The surface this binder covers is mostly loop, with a few helical residues, and it mixes charged side chains with prolines, leucines and aromatic rings. It belongs to a gamma-glutamylcyclotransferase family protein from Planctomycetia.

The target sequence, possibly one domain of that protein: MASAITLLFVYGTLKRGGRNYPRIADQEFVAEVATAARYRVVDLGPYPGLIRDAVNGLAVHGELFAVDARGLAELDEFEDVPNLFVRDLVEIPGYESVWAYYTNVPAPAGARTGDRWPLAGGSGRDS

The starting design, a 79-residue minibinder with three helices: QKKFTREEIEKNPEGYLKFLNETIENLFKKYLKALGKGDSAAAKEFQEKIEYLIAIMNMPKKYLKEKEEAEKSGKSSSQ

Every structure and every shift in binding here is computed, and none is checked by experiment. Each round edits the running best, at first the starting design. Residues belong to the binder unless called the target's.

If Phe4Tyr/Arg6Ile/Thr23Asn is made, does binding suffer? Yes, predicted binding suffers badly. Arg6 in helix 1 originally rests on target Pro106 and hydrogen-bonds to the backbone of target Ala107, while Thr23 in helix 2 meets target Asn83. The variant cannot be placed reliably, so the blame cannot be divided.

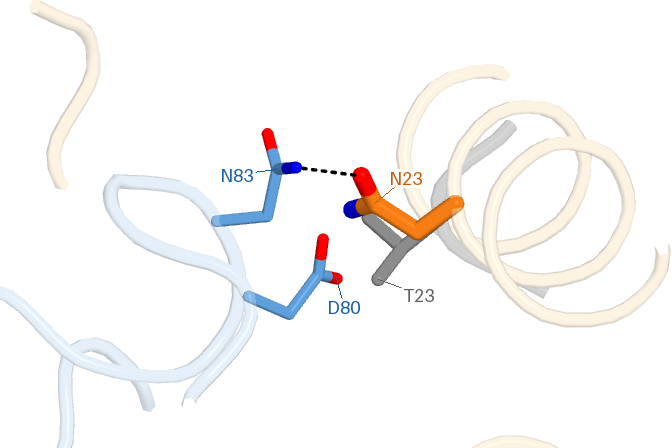
Thr23Asn, with the old side chain gray, the new one orange, and target Asp80 and Asn83 blue. Throughout, dashed lines are the polar contacts of just the one model drawn; the text goes by what most predictions agree on, which may be fewer bonds.

Should we expect Lys2Arg/Leu27Ala to leave binding intact, or change it? Change it, much for the worse, by prediction. Lys2 has a backbone hydrogen bond to target Asn104, and Leu27 in helix 2 lies against target Asp80. No trustworthy complex emerges afterward, perhaps because alanine leaves a gap.

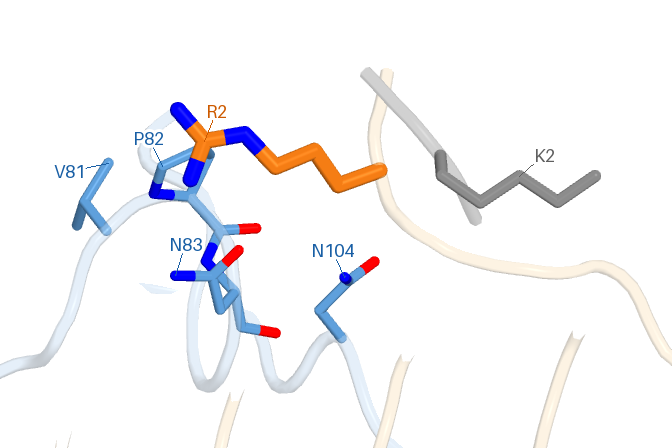
Lys2Arg, laid onto the earlier pose, near target Asn83 and Asn104.

Is Thr5Pro/Tyr16Ile an upgrade? No, a steep predicted downgrade. Thr5 in the opening loop and Tyr16 in helix 2 only graze the target around its Pro106. Such light contacts do not explain why the variant's placement becomes uncertain.

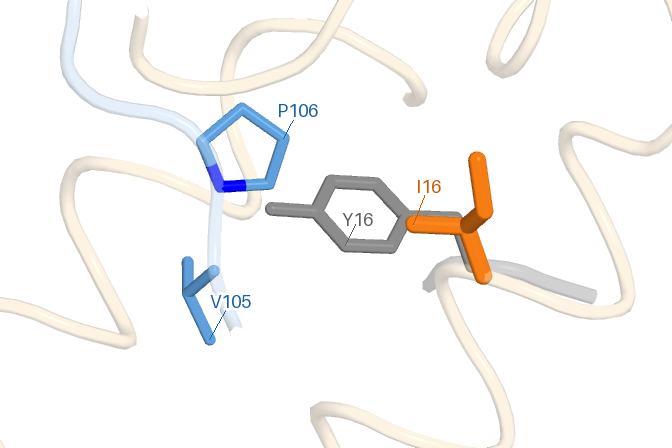
Tyr16Ile, overlaid on the earlier pose, beside target Val105 and Pro106.

Is Ile9Asp/Phe19Val/Leu27Gln affinity-enhancing, affinity-reducing or neutral? Strongly affinity-reducing in the model, with no dependable binding geometry. The original side chains lean on target Pro106, Asn83 and Asp80, respectively. Each replacement is smaller or more polar, which plausibly erodes that packing.

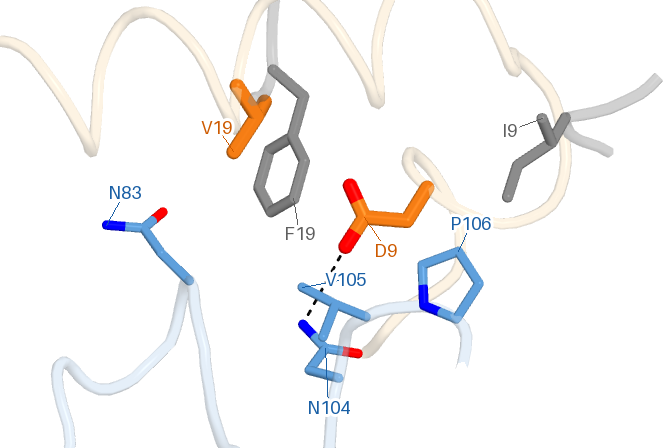
Phe19Val and Ile9Asp with target Asn83, Asn104, Val105 and Pro106.

Any binding benefit from Phe4Leu/Ile9Arg? None, it is a serious predicted liability. Ile9 sits against target Pro106 and Phe4 brushes it, but neither replacement keeps a steady contact. Met59 gains packing with target Pro108, while Lys2 and Arg6 lose their hydrogen bonds to the same loop.

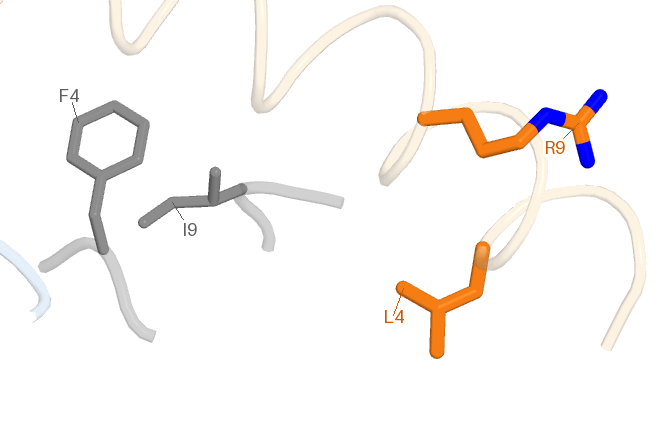
Ile9Arg and Phe4Leu, with the old binder laid onto the new pose and no target residue near enough to draw.

Would binding suffer under Thr23Ile/Asn26Ser? No, it is predicted to improve, and this becomes the running best. In helix 2, Ile23 keeps the contact with target Asn83 and adds target Leu84, a natural partner for a nonpolar side chain. Ser26 preserves the hydrogen bond to target Asp80 and adds one to target Asn83. Either edit could be responsible.

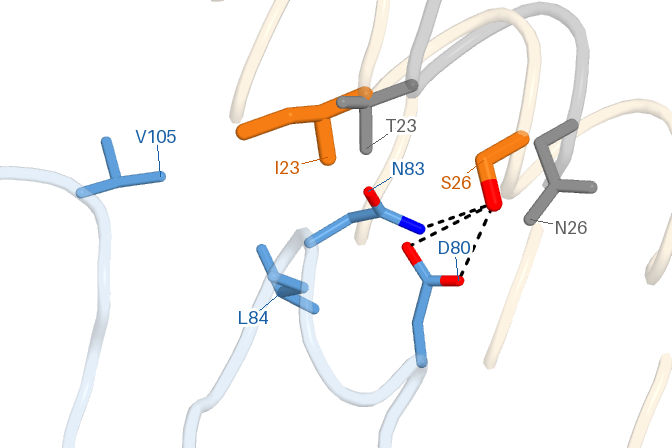
Thr23Ile and Asn26Ser facing target Asp80, Asn83 and Leu84.

Does Lys3Ser/Glu48Met/Glu68Ile leave binding intact, or change it? It changes predicted binding for the better, and all three edits carry forward. Position 3 still skims target Asn104, and position 68 has no lasting contact either way. Met48 in helix 3 meets target Pro46 as the glutamate does, but its greasier chain may suit the ring better.

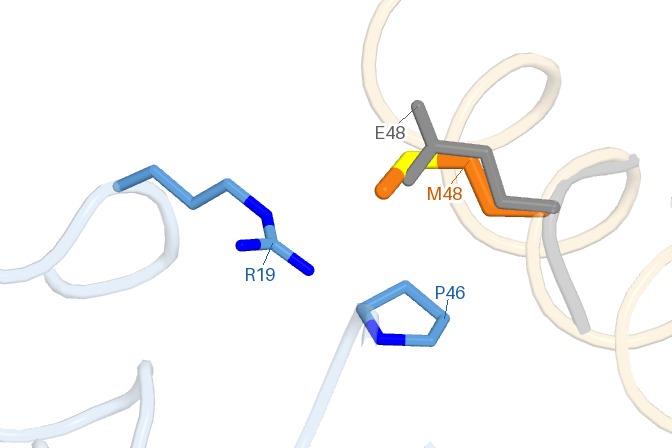
Glu48Met beside target Arg19 and Pro46.

Does Phe4Gly/Lys49Glu count as an upgrade? No, the prediction is a severe downgrade, without a credible complex. Lys49 in helix 3 lies along target Tyr47 and Leu84 and forms a salt bridge with target Glu79. Glutamate would turn that attraction into repulsion, although glycine may also loosen the binder's opening loop.

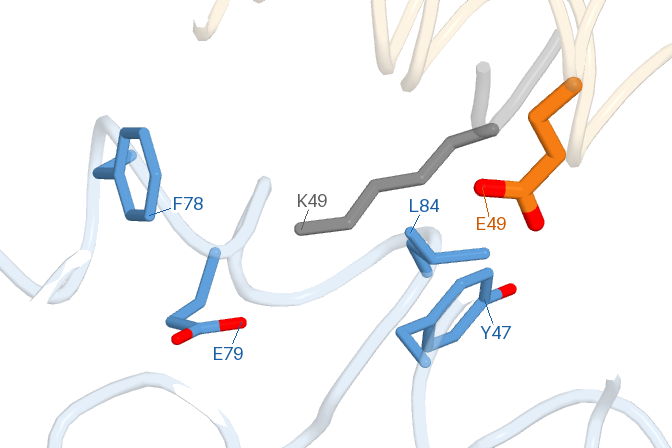
Lys49Glu, laid onto the earlier pose, among target Tyr47, Phe78, Glu79 and Leu84.

Does Glu45Trp/Leu53Tyr enhance affinity, reduce it or do neither? It sharply reduces modelled affinity. Glu45 in helix 3 pairs with target Arg19, hydrogen-bonds to target Asn20 and touches target Phe78, while Leu53 meets target Leu84 and Val105. The variant finds no reliable position, possibly from lost charge, added bulk or both.

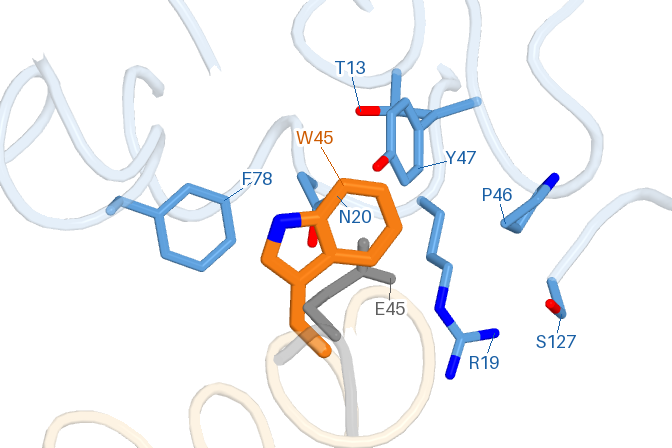
Glu45Trp with nearby target residues including Arg19, Asn20 and Phe78.

Is there any binding benefit from Gln1Arg/Phe4Met/Leu20Met? No predicted benefit and no real harm, so the running best stays. Each replacement repeats its predecessor's role: Arg1 hydrogen-bonds to target Asn83, Met4 grazes target Pro106, and Met20 covers target Val105. Elsewhere, Ser3 gains hydrogen bonds to target Asn104 while Lys49 loses its salt bridge.

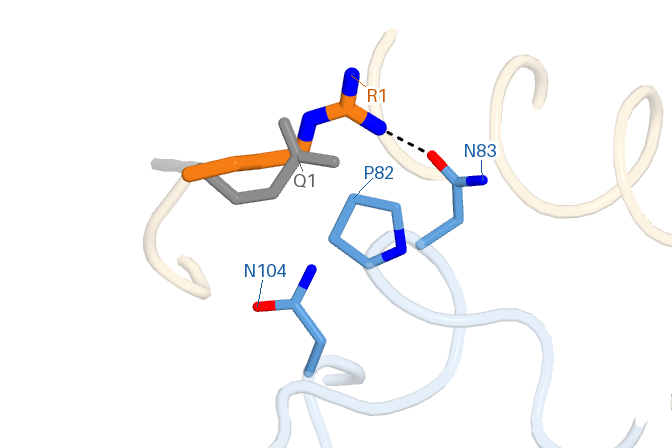
Gln1Arg near target Pro82, Asn83 and Asn104.

If Tyr16Phe/Ile56Arg/Asn58Glu is made, does binding suffer? No, computed binding improves, giving a new running best. Ile56 in helix 3 scarcely reaches the target, whereas the longer Arg56 hydrogen-bonds to the backbone of target Pro106 and lies against target Pro108. That is a plausible but unisolated cause. Phe16 keeps the contact with target Pro106, and position 58 has no steady partner before or after.

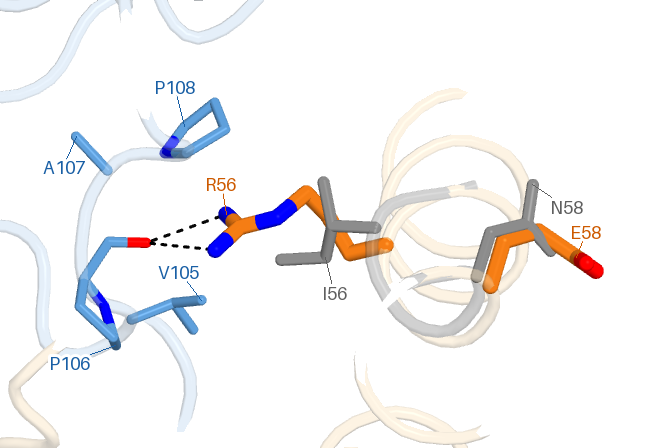
Ile56Arg and Asn58Glu with the target loop from Val105 to Pro108.

Should Phe4Trp/Ser26Tyr/Phe46His leave binding intact, or change it? Change it, and the prediction is far worse. Trp4 settles onto target Pro106, but Tyr26 gives up serine's hydrogen bonds to target Asp80 and Asn83, and His46 in helix 3 loses the aromatic contact with target Phe78. Ile23 also slips off target Leu84. These losses apparently outweigh the gains.

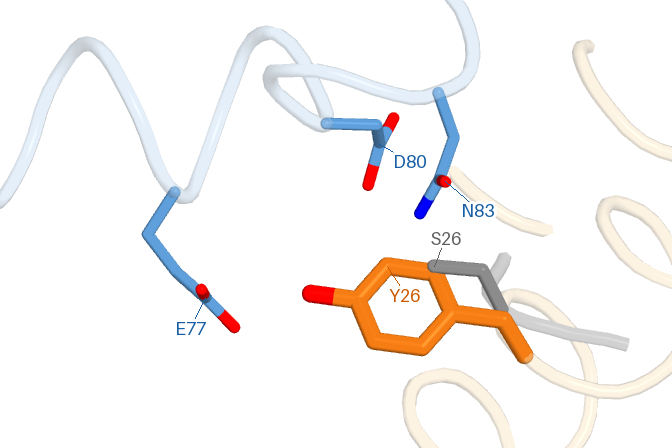
Ser26Tyr beside target Glu77, Asp80 and Asn83.

Is Leu53Val/Pro60Thr an upgrade? Yes, a predicted upgrade, and both edits are kept. Their own contacts do not explain it: Val53 only brushes target Leu84, where leucine is well packed, and position 60 has no steady contact. Removing a proline may regularize helix 3. Elsewhere, Lys2, Ile9 and Leu20 pick up contacts with target Asn104, Pro106 and Val105, respectively.

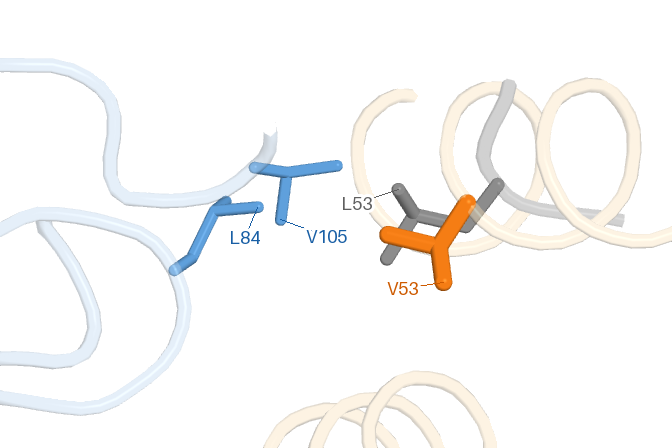
Leu53Val next to target Leu84 and Val105.

Is Leu20Lys/Glu45Gln best classed as affinity-enhancing, affinity-reducing or neutral? Heavily affinity-reducing, as computed, with the binder's placement left in doubt. Lysine puts a charge where Leu20 meets the nonpolar target Val105, and glutamine removes the charge that pairs with target Arg19. Either could account for the drop.

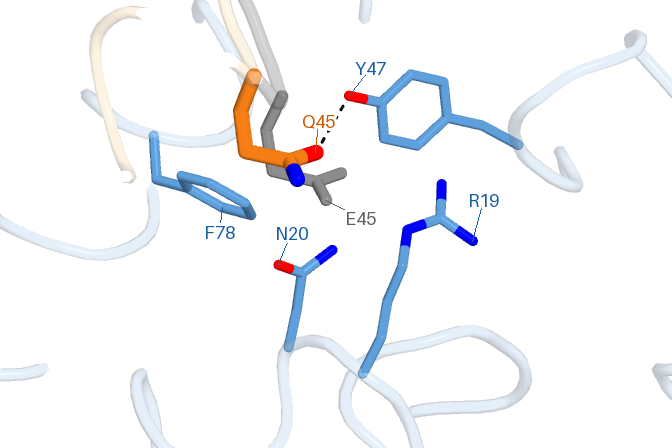
Glu45Gln among target Arg19, Asn20, Tyr47 and Phe78.

Any binding benefit from Phe16Tyr/Arg56Ser? None, it is a predicted liability. Tyr16 still rests on target Pro106, but Ser56 merely skims target Val105, losing arginine's hydrogen bond and its packing with target Pro108. Tyr52 gains hydrogen bonds to that loop's backbone, seemingly too little to compensate.

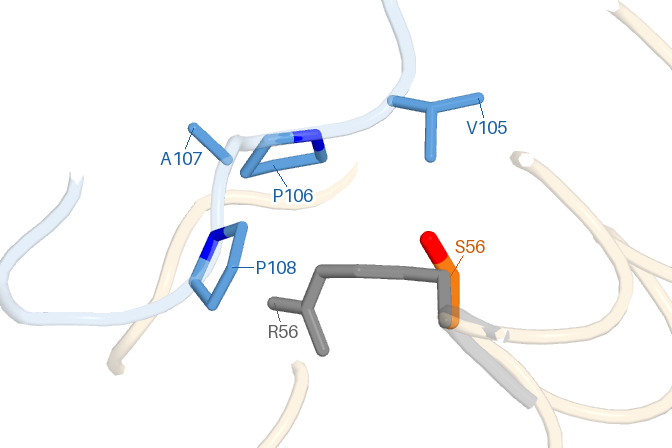
Arg56Ser alongside target Val105, Pro106, Ala107 and Pro108.

Would Phe16Ala/Ile23Pro/Leu27Phe make binding suffer? Yes, greatly in the model, which yields no convincing complex. Between them, the original helix 2 residues cover target Pro106, Asn83, Leu84 and Asp80. Alanine removes a ring, proline tends to break a helix, and phenylalanine may crowd its neighbors, so any could contribute.

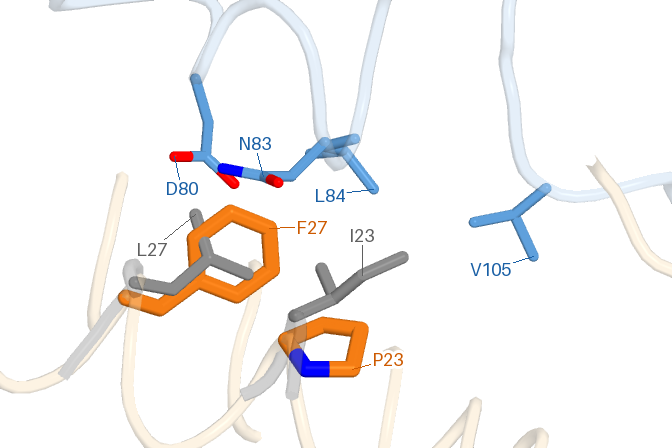
Leu27Phe and Ile23Pro, overlaid on the earlier pose, near target Asp80, Asn83 and Leu84.

The overall best, predicted to bind far better than the start, carries Lys3Ser/Tyr16Phe/Thr23Ile/Asn26Ser/Glu48Met/Leu53Val/Ile56Arg/Asn58Glu/Pro60Thr/Glu68Ile.

Its sequence: QKSFTREEIEKNPEGFLKFLNEIIESLFKKYLKALGKGDSAAAKEFQMKIEYVIARMEMTKKYLKEKIEAEKSGKSSSQ

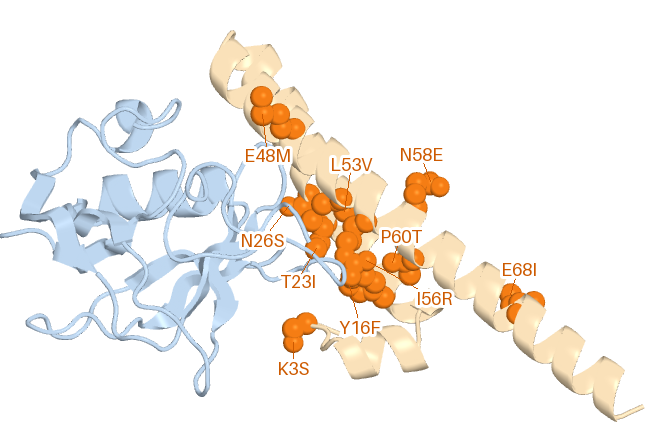
The final complex, with the target pale blue, the binder pale orange, and side chains that differ from the start as orange spheres.

The predictions favor an interface carried by helices 2 and 3. Helix 2 wants a ring at 16 for target Pro106, leucine or methionine at 20 for target Val105, and aliphatic chains at 23 and 27 around target Leu84. A small hydrogen-bonding residue at 26 serves target Asp80 and Asn83. Lys30 and Lys33 pair with the acidic patch at target Glu77, and Asp39 in the following loop with target Arg23, though no round tests these.

In helix 3, the favored pattern is an acid at 45 for target Arg19, phenylalanine at 46 for target Phe78, a nonpolar chain at 48 for target Pro46, and lysine at 49 for target Glu79. The unedited Tyr52 covers target Leu44 and Tyr47, a modest aliphatic residue suffices at 53, and a long hydrogen-bond donor at 56 reaches the backbone of target Pro106.

The predictions disfavor designs that remove or reverse the charges at 45 and 49, put charge at 9 or 20, add bulky rings at 26, 27, 45 or 53, or place proline within helix 2. Because every round combines edits, each of these preferences is an inference.